The surface the binder comes to cover lies along the helices of a bacterial four-helix bundle protein and takes in some of the loop residues beside them. The binder is an 81-residue miniprotein. Every structure and every effect on binding described here is computed, and none is measured.

Target sequence: MLLAQKVYKVTEALPDQERYGLTAQMRRAAVSVPSNIAEGAARASRKEFAQFLHHALGSLAELDTQLVLAEKLGWMGESGITADVERVRMVIYGLIRHLKKEPKDER

Starting binder: SDDDDELILEIFAVIYKNIEKFSKEDILDIIEFAINHLKNILPNVEEEIKKNGGDEEDIEMAEFIKKMLKKSKKIYEKYAQ

The predicted pose of the binder on its target:
Amino acid sequence: MLLAQKVYKVTEALPDQERYGLTAQMRRAAVSVPSNIAEGAARASRKEFAQFLHHALGSLAELDTQLVLAEKLGWMGESGITADVERVRMVIYGLIRHLKKEPKDER
Amino acid sequence: SDDDDELILEIFAVIYKNIEKFSKEDILDIIEFAINHLKNILPNVEEEIKKNGGDEEDIEMAEFIKKMLKKSKKIYEKYAQ
Repeated sequence: MLLAQKVYKVTEALPDQERYGLTAQMRRAAVSVPSNIAEGAARASRKEFAQFLHHALGSLAELDTQLVLAEKLGWMGESGITADVERVRMVIYGLIRHLKKEPKDER
Repeated sequence: SDDDDELILEIFAVIYKNIEKFSKEDILDIIEFAINHLKNILPNVEEEIKKNGGDEEDIEMAEFIKKMLKKSKKIYEKYAQ
């Protein structure tokens, strides 16, 4: 299941008055993650791919903060999505580091 | 277990959709990175299967990871020549 699908499902628990507030922001951030990865990959350039992966990291950080806020406000229980976001963040960060170093030096 | 491993796999699926647009050297680097992460995920899923006999979701996840590794190896061999 995509991260965005999970976020759409869990944000159903938020108050209706947040429909155009926190709910919309969380859903937008969640969709931006795969969108940035796909756009970066389509550019077919190590440097541009890394740039769009950084944008995806930004969206993950936004989503992570919004999930914590919703939990602290009592609108969501612990969903496990926060841990999912952290693992995804670490993979994306690792890939960025990989793309920014030179390919292996072979003689 | 589980949903976090599935999310990571979805990220690799998005990357693989465009992987052949990259240069040969970049394809090999990115695929090698993905293979290493897939190999790290598989033992976690297999441990869950062993611990509780595995539910259908865990078994399907292990099969999906194995299919992704097989696809990744084929891509790697195609461009490693």

The starting binder has no reliable position on the target. Each variant is compared with its parent, the best design up to that point.

The binder with proline in place of Asp3, in its first helix, and glutamate in place of Lys21, in the following loop, is predicted to underperform the parent. Neither design docks convincingly, so there are no contacts to explain the difference, and the two replacements cannot be judged separately. Both are dropped.

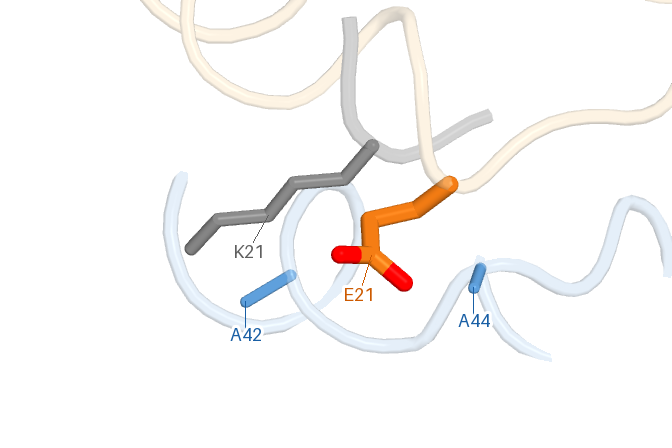
Glutamate in place of Lys21 near target Ala42 and Ala44, with the old side chain gray, the new one orange and target residues blue. Only one of the repeated predictions is pictured each time, with dashes for its possible hydrogen bonds; the text goes by what most predictions agree on, which may be fewer bonds.

Against the target, the variant with glutamine in place of Phe22 is predicted to perform better than the parent. The binder now settles into a definite position, with this loop residue resting on the target's Ser45 and hydrogen bonding to the backbone of Arg43, Ser45 and Arg46. An amide can pair with exposed peptide groups as a phenyl ring cannot, which probably gives the binder an anchor. This variant becomes the parent.

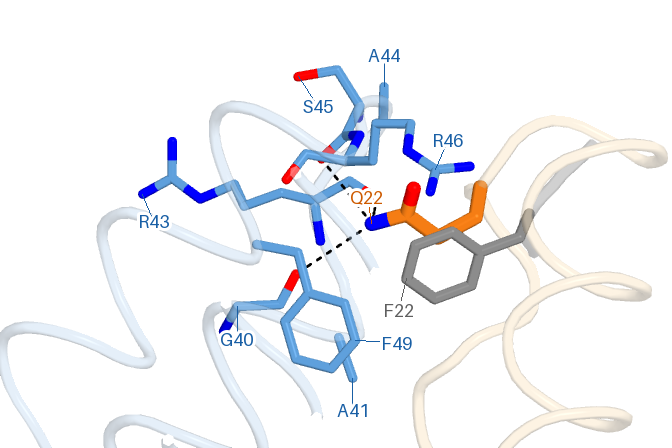
Glutamine in place of Phe22, with target Arg43, Ser45, Arg46 and their neighbors.

What tyrosine in place of Glu10 does to predicted binding is weaken it sharply. The glutamate, in the first helix, lies against the target's Met1 and Leu2 and hydrogen bonds to the Leu2 backbone. With tyrosine, the docking becomes uncertain. A large, mostly nonpolar ring may be a poor substitute for a carboxylate here, and Glu10 stays.

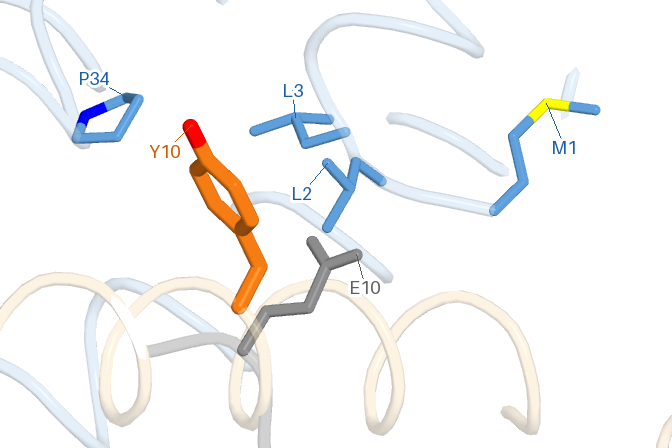
Tyrosine in place of Glu10 beside target Met1, Leu2, Leu3 and Pro34.

The binder with asparagine in place of Leu7 and valine in place of Ile15 is expected to underperform the parent. Both sit in the first helix, where Leu7 contacts the target's Leu2, Leu3, Asp84 and Val88, and Ile15 fits against Ile37 and Phe49. The variant has no dependable placement. One replacement adds polarity and the other removes a carbon, and either could be responsible, so neither is kept.

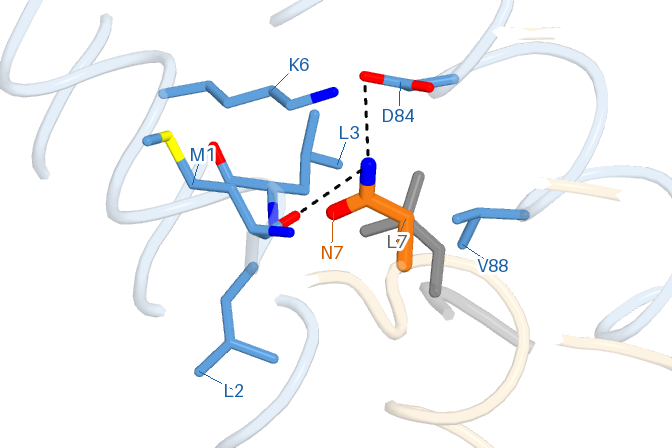
Asparagine in place of Leu7 among target Leu2, Leu3, Asp84 and Val88.

The variant with alanine in place of Asn18 is predicted to perform far worse than the parent. Near the end of the first helix, Asn18 lies over the target's Ala38, Ala41 and Ala42, and its backbone hydrogen bonds to that of Ala42. Alanine leaves the binder without a clear docking position. Target alanines make a low, flat surface, and a methyl group probably reaches too little of it.

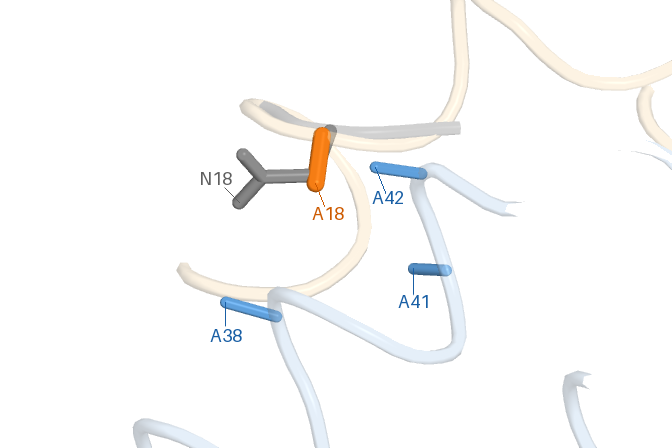
Alanine in place of Asn18 opposite target Ala38, Ala41 and Ala42.

Isoleucine in place of Val14 strengthens binding in the prediction. The valine, a turn before Asn18, contacts the target's Ile37 and Ala38. Isoleucine keeps both and also reaches Pro34. Its extra carbon seems to fill out a nonpolar patch while preserving the branched shape that already fits, and Ile14 is carried forward.

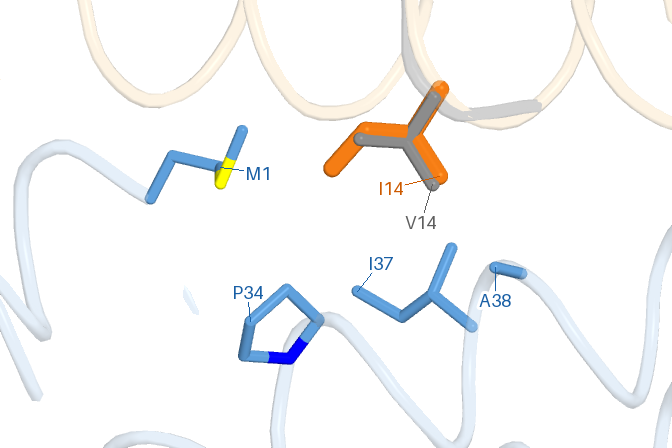
Isoleucine in place of Val14, with target Pro34, Ile37 and Ala38.

The binder with alanine in place of Asn18, now alongside Ile14, is predicted to fall far short of the parent. The asparagine makes the same contacts with the target's Ala38, Ala41 and Ala42 as before, and without it the docking is again unreliable. The better fit next door apparently cannot compensate.

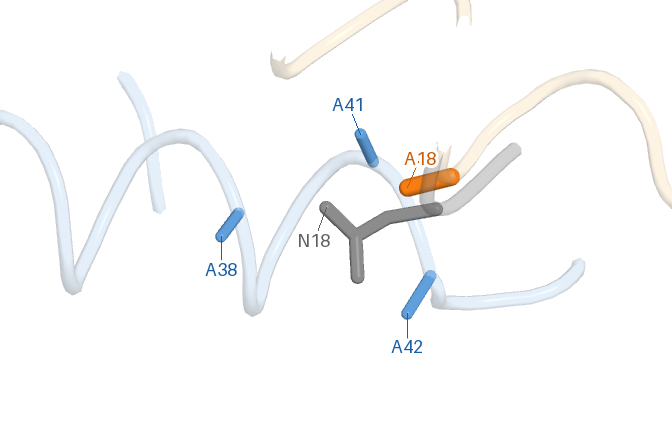
Alanine in place of Asn18, with target Ala38, Ala41 and Ala42.

Against the target, the variant with glutamate in place of Asp5 is expected to perform on par with the parent. Asp5, early in the first helix, has no lasting contact, and the longer glutamate only grazes the target's Arg87. The backbone hydrogen bond between binder Asn18 and target Ala42 disappears, with no evident net cost. The parent is retained.

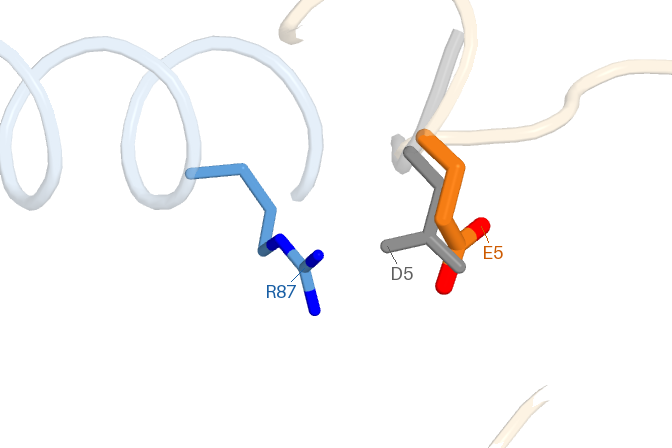
Glutamate in place of Asp5 near target Arg87.

What serine in place of Leu7 does to modelled binding is strengthen it. Where leucine presses against the target's Leu2, Leu3, Asp84 and Val88, serine only brushes them. Elsewhere the binder's His37, in the second helix, gains contact with target Val91, while Glu10 loses its hydrogen bonds to the backbone of Met1 and Leu2. Perhaps the smaller residue lets the helices seat differently, and a hydroxyl may suit Asp84 better. Ser7 joins the parent.

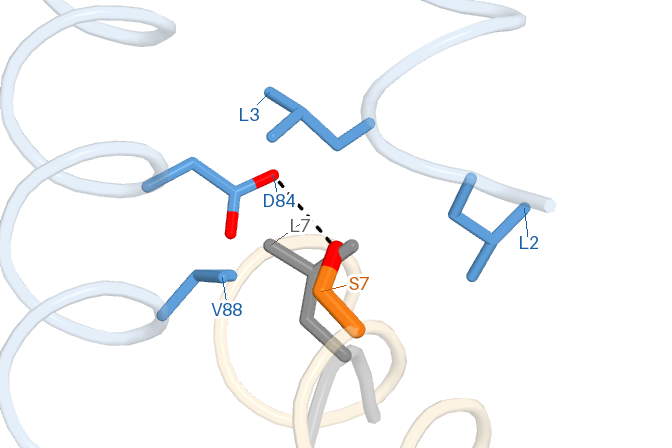
Serine in place of Leu7, with target Leu2, Leu3, Asp84 and Val88.

The binder with valine in place of Gln22 is predicted to underperform the parent by a wide margin. Valine's side chain cannot make the glutamine's hydrogen bonds to the backbone of target Arg43, Ser45 and Arg46, and the complex loses its definition. Phenylalanine and valine differ greatly in size yet both leave the binder unsettled, which suggests that the polar amide is what matters.

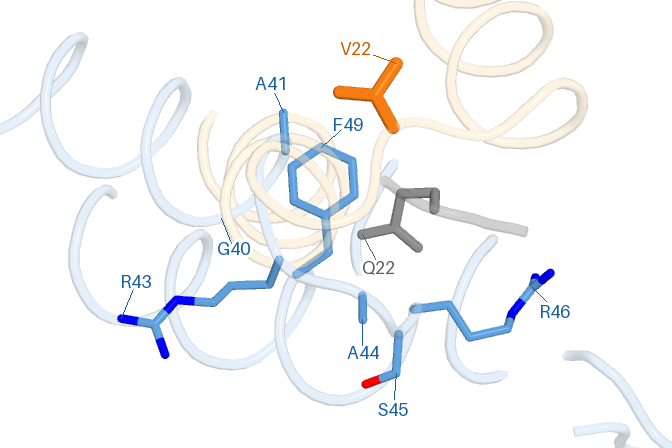
Valine in place of Gln22, overlaid on the parent's pose, with target Arg43, Ser45, Arg46 and nearby residues.

The variant with methionine in place of Glu10 is computed to perform much worse than the parent. It cannot be placed with any certainty, even though Glu10 no longer holds a persistent target contact, so the contacts do not explain the loss. Since tyrosine and methionine both remove a charge and add nonpolar surface, the position may need to stay acidic or at least polar.

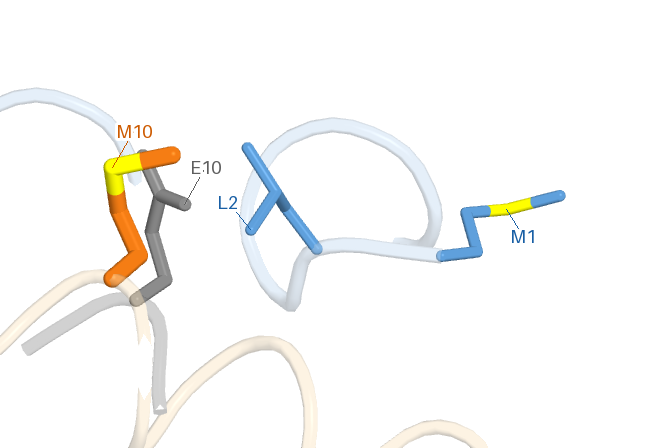
Methionine in place of Glu10 near target Met1 and Leu2.

Methionine in place of Ile15 greatly weakens predicted binding. Isoleucine touches both Ile37 and Phe49 of the target, whereas methionine keeps only Phe49. Both side chains are hydrophobic, so shape is the likely issue: a compact branched residue spans this patch better than a flexible, unbranched one. Ile15 remains.

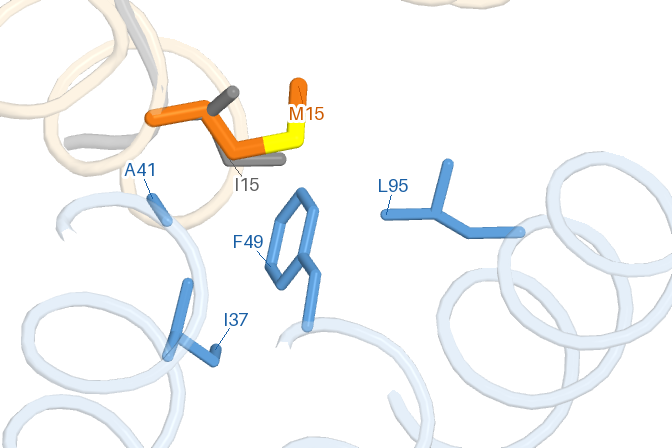
Methionine in place of Ile15 among target Ile37, Ala41, Phe49 and Leu95.

The binder with methionine in place of Lys21 is expected to bind far less well than the parent. Either residue only skims the target's Ala42, Arg43 and Ala44, so the local contacts offer no explanation. The binder shifts on the target, however, and its Asp4 loses a salt bridge to target Arg87. The cost may come from that wider movement, and the lysine is kept.

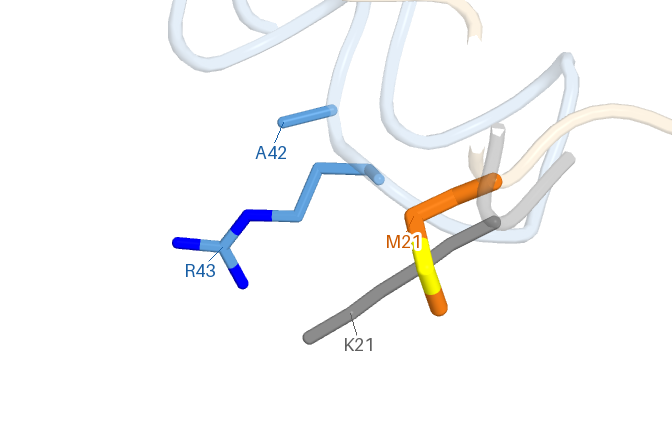
Methionine in place of Lys21 beside target Ala42 and Arg43.

Against the target, the variant with glutamate in place of Asp5 and arginine in place of Glu25 is predicted to perform better than the parent. Position 5 grazes the target's Arg87 either way. Glu25, in the second helix, has no stable partner, but arginine lies against target Pro103 and Glu106 and forms a salt bridge with the latter. The binder's Ile8 also gains contact with Arg87 and Val88, while Asp4 loses its close packing against Arg87. Glu5 alone made little difference in an earlier parent, so the charge reversal beside the target's acidic C-terminal end is the likelier cause. Both replacements go forward.

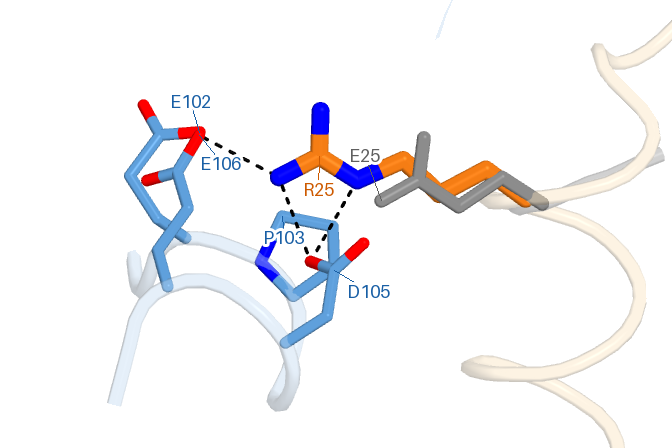
Arginine in place of Glu25, with target Glu102, Pro103, Asp105 and Glu106.

What aspartate in place of Glu32 and methionine in place of Phe33 do to computed binding is weaken it severely. In the second helix, Glu32 makes no regular contact, while Phe33 covers the target's Gly94, Leu95 and His98. The variant no longer docks convincingly. A flat ring suits the space a glycine leaves on a helix, so its loss is the natural suspect, but aspartate also favors helices less than glutamate, and the effects cannot be separated.

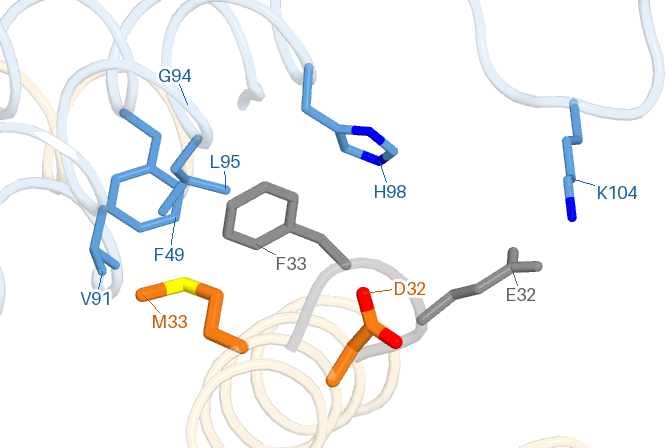
Methionine in place of Phe33 and aspartate in place of Glu32, overlaid on the parent's pose, with target Gly94, Leu95, His98 and surrounding residues.

The binder with alanine in place of Asn18, on this parent, is predicted to underperform it heavily. Once more the placement becomes uncertain. Here Asn18 covers the target's Ala38, Ala41 and Ala42 without the backbone hydrogen bond, which supports the idea that the side chain's fit is what counts.

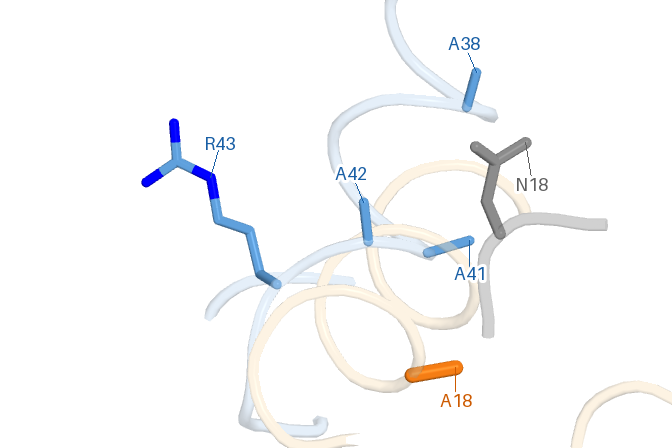
Alanine in place of Asn18, overlaid on the parent's pose, with target Ala38, Ala41, Ala42 and Arg43.

The variant with glycine in place of Asp4 is expected to perform worse than the parent. Asp4, near the start of the first helix, forms salt bridges with the target's Lys6 and Arg87, though it also sits against the like-charged Asp84. Glycine offers only a backbone hydrogen bond to Asp84, and the binder's Ile8 loses touch with Val88. The salt bridges appear to outweigh the repulsion.

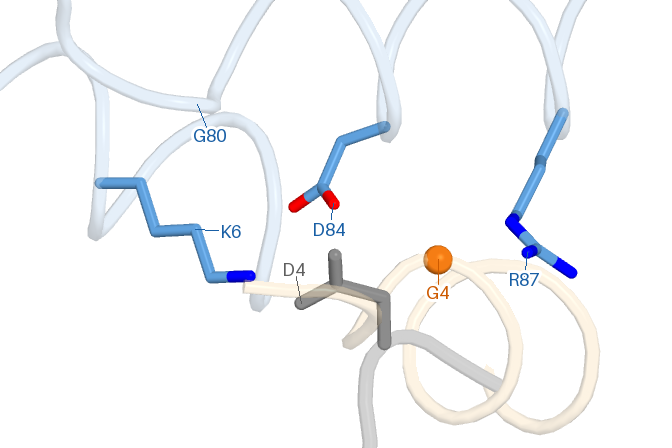
Glycine in place of Asp4, with target Lys6, Gly80, Asp84 and Arg87.

Tyrosine in place of Asp4 weakens binding in the prediction. The salt bridges to target Lys6 and Arg87 vanish, the ring finds no lasting contact, and the binder's Ile8 comes away from Arg87. With both a tiny and a large neutral residue losing ground, the negative charge is probably what this position supplies.

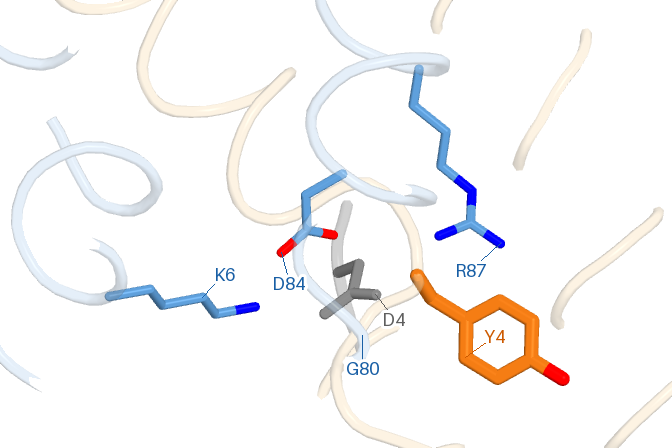
Tyrosine in place of Asp4 near target Lys6, Gly80, Asp84 and Arg87.

The best design overall therefore carries Glu5, Ser7, Ile14, Gln22 and Arg25. It is predicted to bind far better than the starting binder, with a well-defined interface.

Final binder: SDDDEESILEIFAIIYKNIEKQSKRDILDIIEFAINHLKNILPNVEEEIKKNGGDEEDIEMAEFIKKMLKKSKKIYEKYAQ

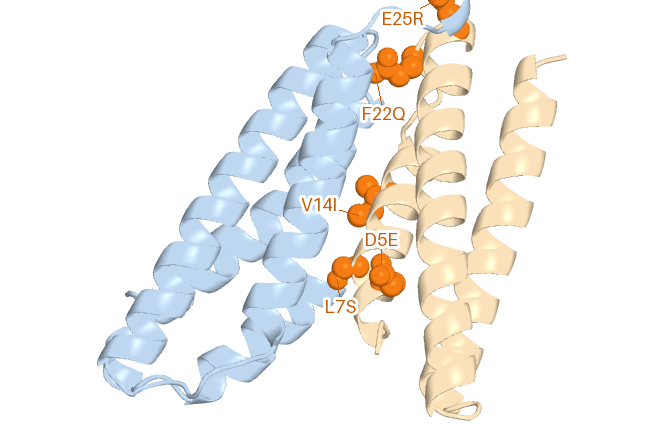
The final complex, with the target pale blue, the binder pale orange and the side chains that differ from the start as orange spheres.

The predictions favor a close-fitting hydrophobic center on this target. Binder Ile14 and Ile15 cover target Pro34, Ile37, Ala38 and Phe49, with Asn18 over the neighboring alanines. Ile8, Ile11, Phe12, Ile30, Phe33 and His37 extend the contact across target Val88, Val91, Gly94, Leu95, His98 and Leu99, although none of these binder residues is tested alone.

Around that center, they favor matched polar groups: an amide at binder position 22 for the backbone of the target's loop, an acid at 4 for Lys6 and Arg87, and probably a base at 25 for Glu106. A small serine suits position 7, where it hydrogen bonds to target Asp84 in the final model, and binder Asp26 and Asp29 pair with target Arg46. The replacements to avoid, by these predictions, are alanine at 18, methionine at 15, neutral residues at 4 and nonpolar ones at 10, 21 or 22, even where the existing residue makes little contact.